An arginine near the end of the target chain, in a loop just beyond a helix, marked one edge of our site. The rest was mostly helical, mixing leucines, valines and a methionine with polar side chains. The target was a heavy metal resistance protein from Pacificimonas flava, and our binder was a 63-residue minibinder.

Target sequence: MADQASGLHEFVHEELDLTEAQERQLDALELRYAPERSSLEKKLAAANRKLAAAIKSEHRYGPRVSLAIENVHQILGDMQKTTVDHVFAMRELLSAEQRVEFDRRVNEALTRAED

Starting binder: STKEVVIEYVASVNPKVAKKVEEDGGVEEVAKLSSDELFDYFEEASGGDLSPRALTFAKIMLL

Folding the sequences together gives this model.
């Protein structure tokens, strides 16, 4: 798989002192989540095609366009939920000390660019 | 890839980002940036005018 690891995945391997067992568990976790990410990407592509078709067919913001947009939003939300689920699963594999640094990194990423 | 998904979404909802991505060689070229670099890229390309929804999506997906 040529997909690049997430920022947190890279962070944990490079900045936390992982045991060999933790490294294997995190790699296995990545493999577990990869199919769901791929499925959601395919669903998003299909949803975008349906939105484009609805726009061409209705030529206005009508019920078909509205439903197609809502479907795109649902899939984007599912992608966010899957990412957050993966983050919590990664956290479960860490020691209490490692979790302090992990939580700090997550907070920094999520509050980035706040006024 | 996850980065390509994020780039395509942010560009679809922010015309300034869409223009910058096109100027910089398209989604595949911009996806070569690291996650931190990509987030900075979105902030710069949008002129700090990224919607809360797009900002939240990018922050979560680039975790």
């Amino acid at each position: 798989m040529a997909d690049q690891a997430s920022g947190l995945h890279e962070f944990v391997h490079e900045e936390l002192d992982l045991t060999e067992a933790q490294e294997r568990q995190l790699d296995a976790l990545e493999l577990r989540y990869a199919p769901e990410r791929s499925s959601l990407e395919k669903k998003l592509a299909a949803a975008n095609r349906k939105l484009a078709a609805a726009i061409k067919s209705e030529h206005r913001y009508g019920p078909r366009v509205s439903l197609a947009i809502e479907n795109v939003h649902q899939i984007l939300g599912d992608m966010q939920k899957t990412t957050v689920d993966h983050v919590f699963a990664m956290r479960e594999l860490l020691s209490a000390e490692q979790r302090v640094e992990f939580d700090r990194r997550v907070n920094e990423a999520l509050t980035r660019a706040e006024d | 890839s996850t980065k390509e998904v994020v780039i395509e979404y942010v560009a679809s909802v922010n015309p300034k980002v869409a223009k910058k991505v096109e100027e910089d060689g398209g989604v595949e070229e911009v996806a070569k940036l690291s996650s931190d670099e990509l987030f900075d890229y979105f902030e710069e390309a949008s002129g700090g005018d990224l919607s809360p929804r797009a900002l939240t999506f990018a922050k979560i997906m680039l975790l």

Every structure and binding change you will meet here came from computer prediction, not from measurement. Each mutant was compared with the baseline, the best design up to that point. Replacements were always in the binder, and the partners I name belong to the target.

We began with Thr2→Trp, Lys3→His, Ile60→Met and Leu62→Val. Lys3 had hydrogen-bonded to Gln4 and Ile60 had rested on Gln80 and Thr83, while the other two only grazed the target. The mutant was predicted to bind far less strongly. It had no reliable placement, so no new contacts could be read.

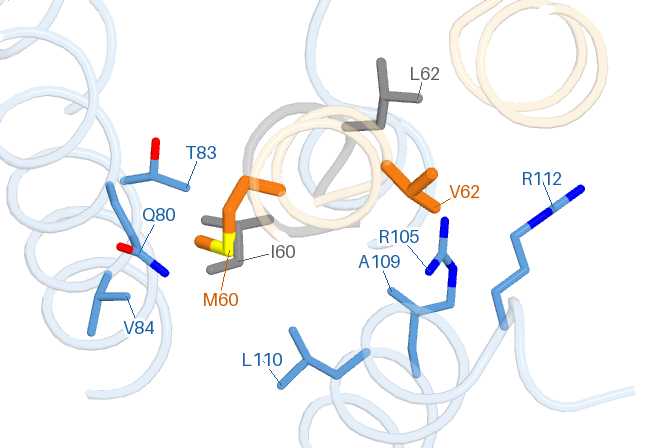
Ile60→Met and Leu62→Val with target Gln80, Thr83 and Leu110; in the close-ups, old side chains are gray, new ones orange and target residues blue. Each close-up shows one of several predicted models, with close polar atoms joined by dashes; only those that persist from model to model count as bonds in the text.

Next came Arg53→Asn, Phe57→Ile and Lys59→Arg. Arg53 had hydrogen-bonded to His73, Phe57 had covered Leu76 and Gln80, and Lys59 had bonded to the backbone of Leu110 and Arg112. The prediction was a large loss in affinity, with no dependable pose. Shortening the side chains at 53 and 57 may have left their partners out of reach.

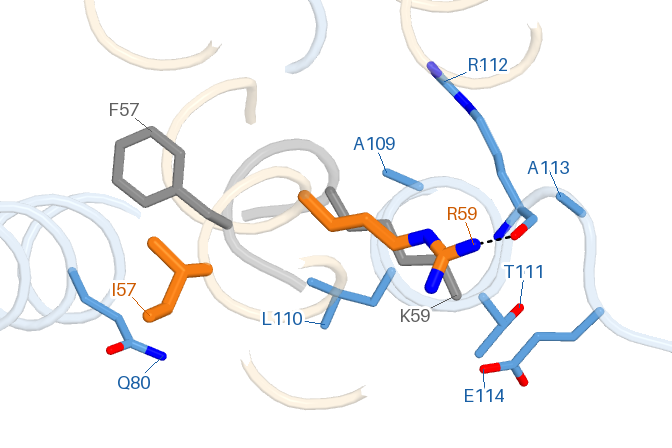
Lys59→Arg and Phe57→Ile with target Gln80, Leu110 and Arg112.

Another mutant combined Tyr9→Arg, Asp36→Gly, Glu43→Asn and Phe57→Lys. Tyr9 and Phe57 had shared Leu76, Asp36 had formed salt bridges with Arg105 and Arg112, and Glu43 had no steady partner. Predicted binding trailed the baseline badly, and the placement was uncertain. Losing both an acid beside arginines and a ring beside leucine could explain it.

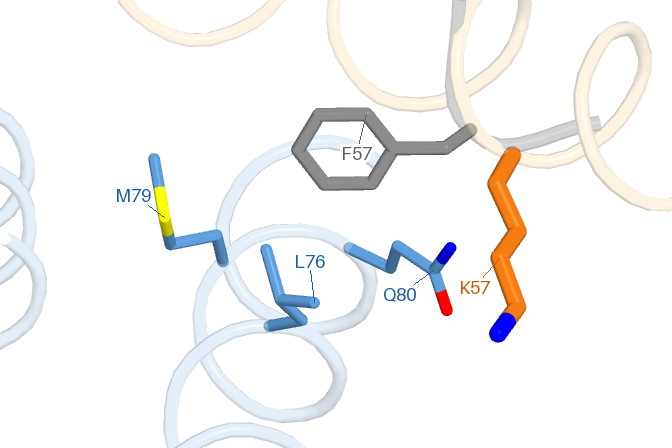
Phe57→Lys with target Leu76, Met79 and Gln80.

Then we had Glu43→Pro, Arg53→Val and Leu63→Ala, involving the His73 partner and the terminal leucine, which nestled among Leu8, Val87 and Leu110. Modelled binding was much weaker, without a trustworthy pose. Alanine would fill little of that hydrophobic pocket, and proline might have disturbed the binder's fourth helix.

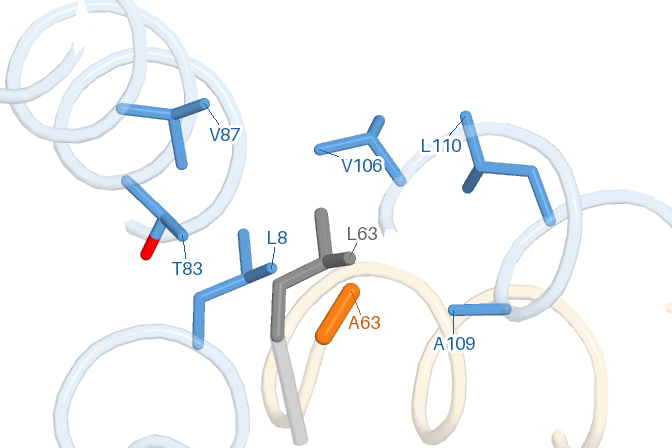
Leu63→Ala with target Leu8, Val87 and Leu110.

Tyr9→Asp, Phe57→Tyr, Met61→Arg and Leu62→Met altered both partners of Leu76, the methionine lying on Met79 and Gln80, and a leucine that brushed Gly7. Computed affinity fell steeply, and no clear arrangement emerged. Two new charges and a hydroxyl may have been too much for a largely greasy patch.

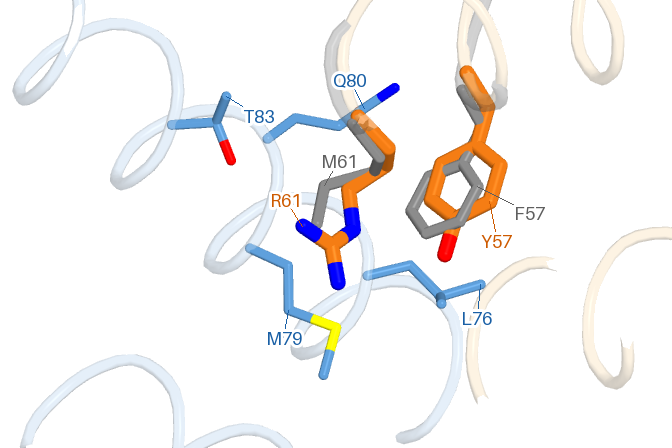
Met61→Arg and Phe57→Tyr, overlaid on the baseline's pose, with target Leu76, Met79 and Gln80.

Phe39→Tyr, Lys59→Phe, Met61→Glu and Leu62→Lys followed. Phe39 had leaned on Arg112, Lys59 had bonded to the nearby backbone, Met61 had met Met79, and Leu62 had little contact. Predicted binding fell far short of the baseline, with the pose unresolved. Phenylalanine cannot donate lysine's side-chain hydrogen bonds, and glutamate would presumably suit Met79 poorly.

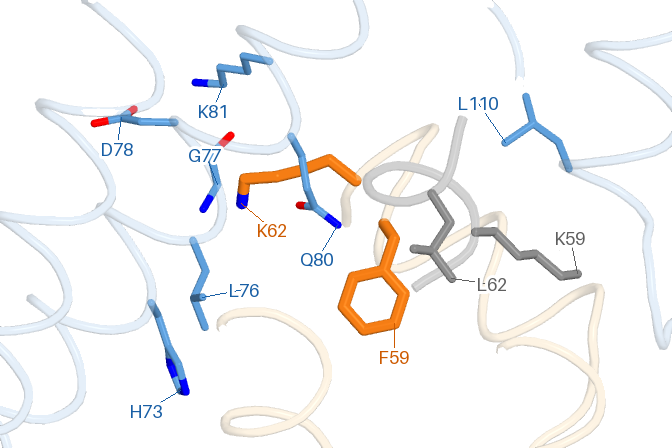
Lys59→Phe and Leu62→Lys, overlaid on the baseline's pose, with target Leu76, Gln80 and Leu110.

Glu43→Lys, Phe57→Tyr and Leu63→Met changed an unpartnered acid, the ring on Leu76 and the leucine in the pocket. This mutant was expected to bind less strongly, and it too lacked a convincing placement. Both contact replacements were conservative, hinting that fit mattered, although the charge reversal could also have contributed.

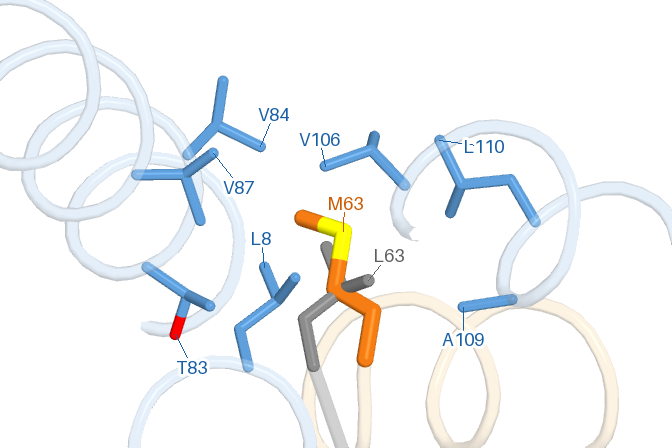
Leu63→Met with target Leu8, Val87 and Leu110.

Ala31→Leu, Glu43→Leu, Phe57→Tyr and Lys59→Leu came together. Ala31 had skimmed Gln4 and Glu43 had been free, while Phe57 held Leu76 and Lys59 the Leu110 and Arg112 backbone. The calculation gave a large loss in affinity and no secure pose. Added hydrophobicity apparently could not offset the altered ring or the missing amine.

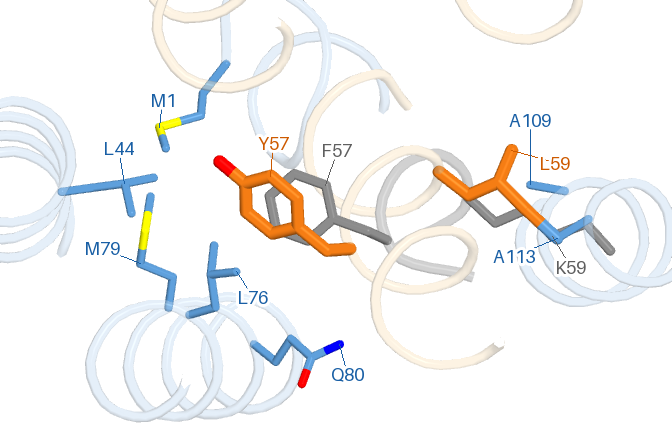
Lys59→Leu and Phe57→Tyr with target Leu76, Gln80 and Ala109.

We then saw Thr2→Asp, Ala31→Ser, Phe57→Tyr and Leu63→Glu, covering two marginal contacts, the Leu76 ring and the pocket leucine. Modelled binding lagged far behind the baseline, with no credible placement. Burying a carboxylate among leucines and valine would be costly, though Tyr57 remained a suspect.

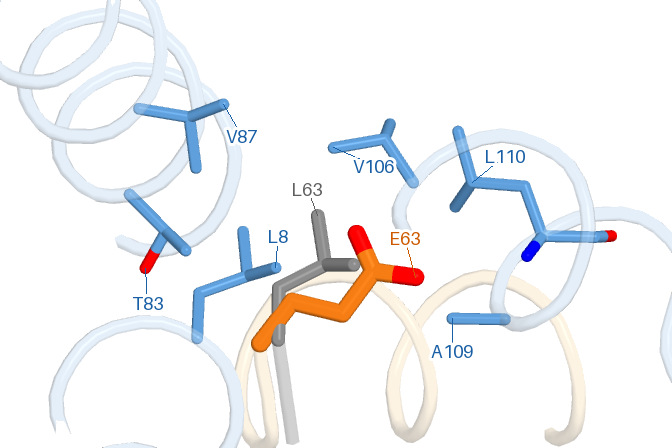
Leu63→Glu, overlaid on the baseline's pose, with target Leu8, Val87 and Leu110.

Now consider Val5→Thr, Tyr9→Arg and Leu63→Ile. Val5 had touched Glu41 and Met79, Tyr9 had touched Leu76, and Leu63 had filled the pocket while its backbone bonded to Ser6. The mutant was predicted to bind more strongly, and became the baseline.

Ile63 kept the pocket contacts, but its backbone now bonded to Arg105 and to the backbone of Leu8. Thr5 retained Glu41, Arg9 still lay on Leu76, and binder Thr2 gained a hydrogen bond to Glu41. Isoleucine's branching may have seated the terminus better, but no replacement was tested alone. Arg9 had also appeared in a losing mutant, so its companions evidently mattered.

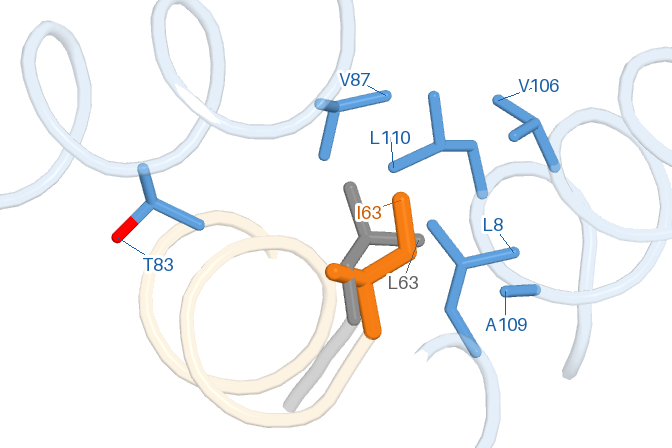
Leu63→Ile with target Leu8, Val87 and Leu110.

On that background came Lys3→Gln, Lys59→Pro, Ile60→Gln and Ile63→Met. The old residues had touched, respectively, Gln4, Leu110 and Arg112, Gln80 and Thr83, and the pocket. Computed affinity dropped sharply, leaving the pose in doubt. Proline removed lysine's amine and could have kinked the binder's last helix.

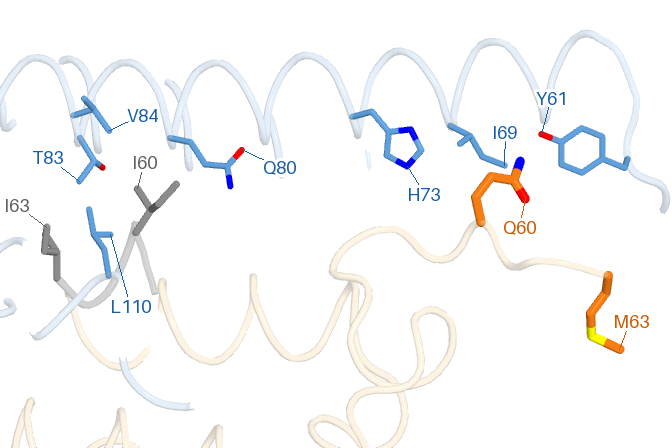
Ile63→Met and Ile60→Gln, overlaid on the baseline's pose, with target Gln80, Thr83 and Leu110.

Ser1→Ala and Asp36→Pro replaced a serine against Asp3 and an aspartate salt-bridged to Arg112. Predicted binding resembled that of the baseline, which we kept. Both new residues reached the same partners through backbone hydrogen bonds, and binder Ile63 picked up Val106. That salt bridge therefore seemed replaceable here.

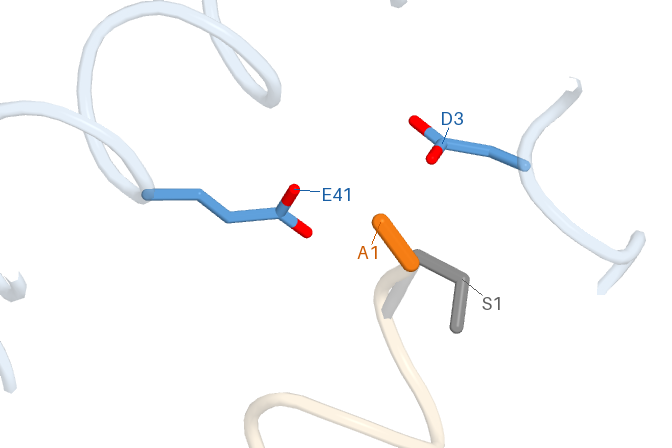
Ser1→Ala with target Asp3 and Glu41.

Ser35→Thr and Phe57→Met altered a serine that lightly met the stretch from Gln4 to Gly7, and the ring on Leu76 and Gln80. Binding was predicted to be far weaker, with no firm placement. Flexible methionine may have been a poor substitute for a flat ring, although threonine's extra methyl could have crowded its neighbours.

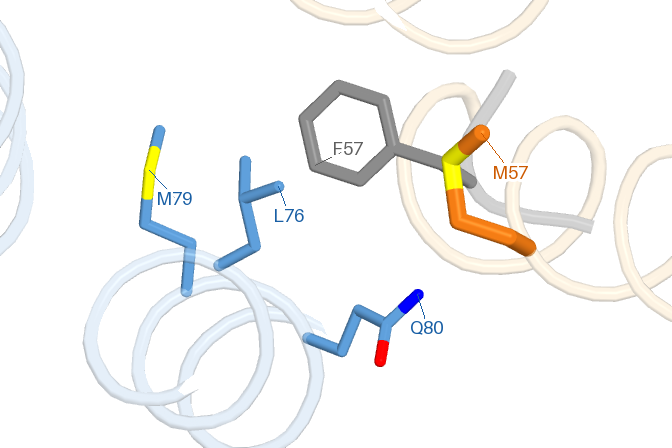
Phe57→Met with target Leu76, Met79 and Gln80.

Of the residues in Ile7→Val, Ala18→Arg, Phe42→Leu and Thr56→Ser, only Thr56 had reached the target, faintly, at Gln80. The prediction was a gain in affinity, and all four were carried forward. The new side chains added no steady contacts. Elsewhere, the backbone of binder Leu62 bonded to Arg112, while Lys59 stopped packing against Leu110 and Arg112. The contacts offered no clear explanation, though the binder's internal packing may have shifted.

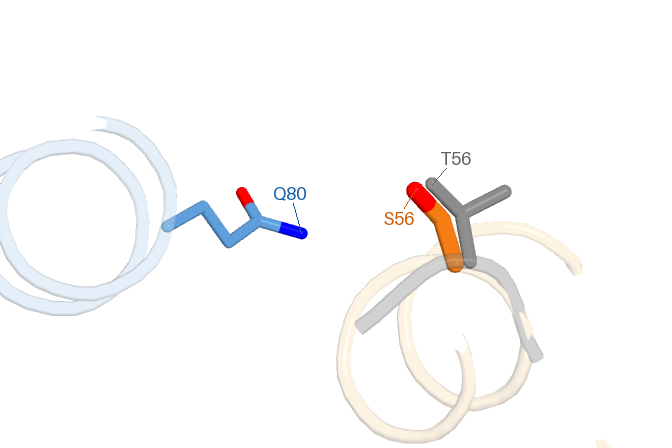
Thr56→Ser with target Gln80.

Thr5→Val, Arg53→Phe and Ile63→Leu changed the partners of Glu41, His73 and the pocket. Predicted binding trailed the baseline by a wide margin. Val5 reached Met79 as well as Glu41, and Phe53 moved onto Leu76, giving up the His73 hydrogen bond. Leu63 still occupied the pocket, but traded its backbone bonds with Leu8 and Arg105 for one with Ser6. Binder Leu62 lost its bond to Arg112, although Asp40 and Lys59 gained contacts there. The lost hydrogen bonds plausibly outweighed those gains.

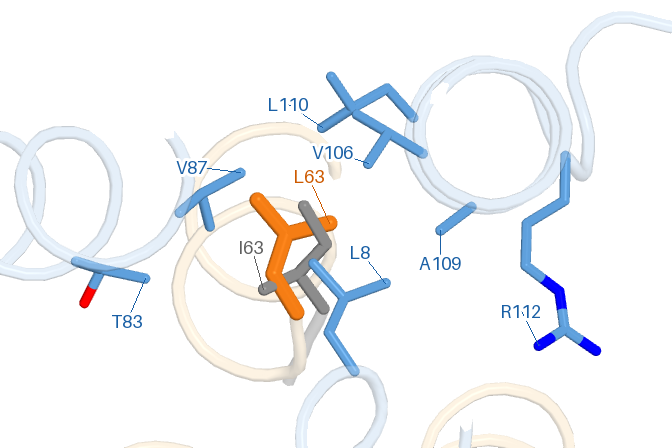
Ile63→Leu with target Leu8, Val87 and Leu110.

Then came Asp36→Glu, Phe39→Pro, Phe57→Leu and Ala58→Gly. Asp36 had paired with Arg105 and Arg112, Phe39 had lain on Arg112 and Ala113, Phe57 had spanned Leu76, Met79 and Gln80, and Ala58 had no steady partner. Modelled binding was much weaker, and no pose could be trusted. Two rings were gone, and proline and glycine may have destabilised their helices.

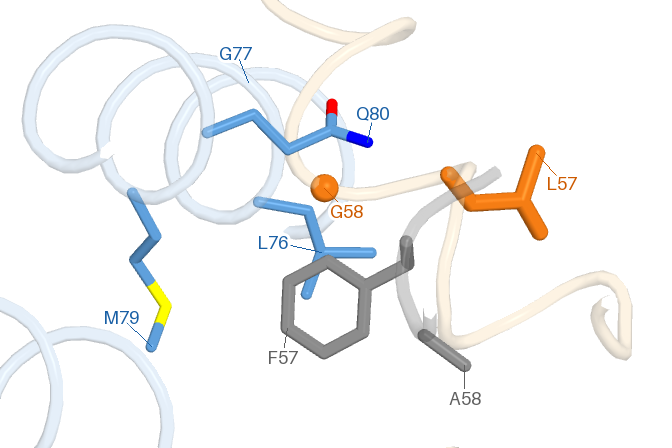
Phe57→Leu and Ala58→Gly, overlaid on the baseline's pose, with target Leu76, Met79 and Gln80.

Glu43→Met and Ala54→Glu replaced a glutamate that by now rested on Ala113 and an alanine with no steady contact. Computed affinity rose, and both were kept. Met43 stayed on Ala113, Glu54 found no partner, and the backbone of binder Ser56 gained a hydrogen bond to Gln80. Methionine may have suited alanine's methyl better than an acid did, but the pair was never separated. Leucine at 43 had appeared in a losing mutant, albeit alongside changes at 57 and 59.

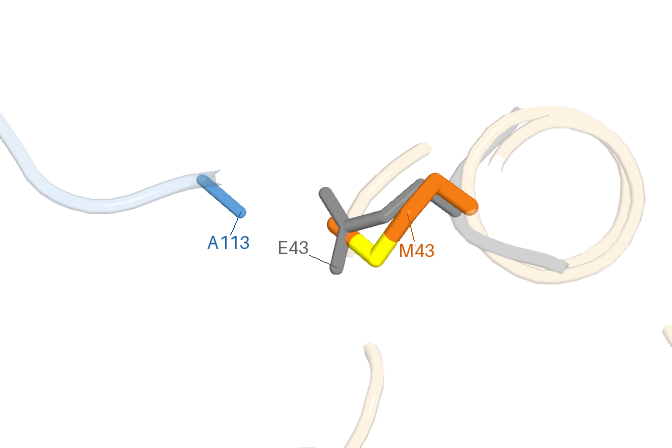
Glu43→Met with target Ala113.

That was the best design overall, with a confidently modelled interface and predicted binding far above the start. It carried Val5→Thr, Ile7→Val, Tyr9→Arg, Ala18→Arg, Phe42→Leu, Glu43→Met, Ala54→Glu, Thr56→Ser and Leu63→Ile.

Final binder: STKETVVERVASVNPKVRKKVEEDGGVEEVAKLSSDELFDYLMEASGGDLSPRELSFAKIMLI

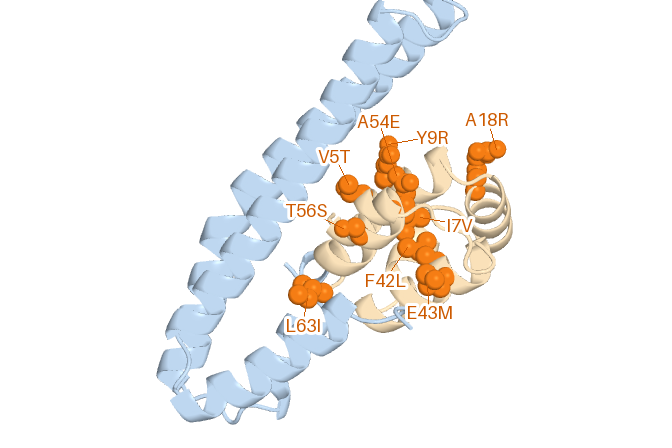
The whole final complex, with the target pale blue, the binder pale orange and side chains that differ from the start as orange spheres.

So what did this target want? The predictions favored a hydrophobic core supplied by the binder's last helix and terminus: phenylalanine at 57 across Leu76, Met79 and Gln80, isoleucine at 60 and methionine at 61 beside it, and isoleucine at 63 among Leu8, Val87, Val106 and Leu110. Around that core they favored hydrogen-bonding side chains, with Arg53 reaching His73, Ser56 reaching Gln80, Lys59 holding the Arg112 backbone and Glu114, and Thr2 meeting Glu41. Phe39 and Met43 covered the target's tail around Ala113, while Asp36 suited the arginines but appeared negotiable.

The predictions argued against shrinking or charging the core residues, dropping the donors at 53 and 59, and putting proline inside the contacting helices. Every mutant that replaced Phe57, even with tyrosine, was predicted to bind worse. Since replacements always came in groups, these remained preferences inferred from combinations.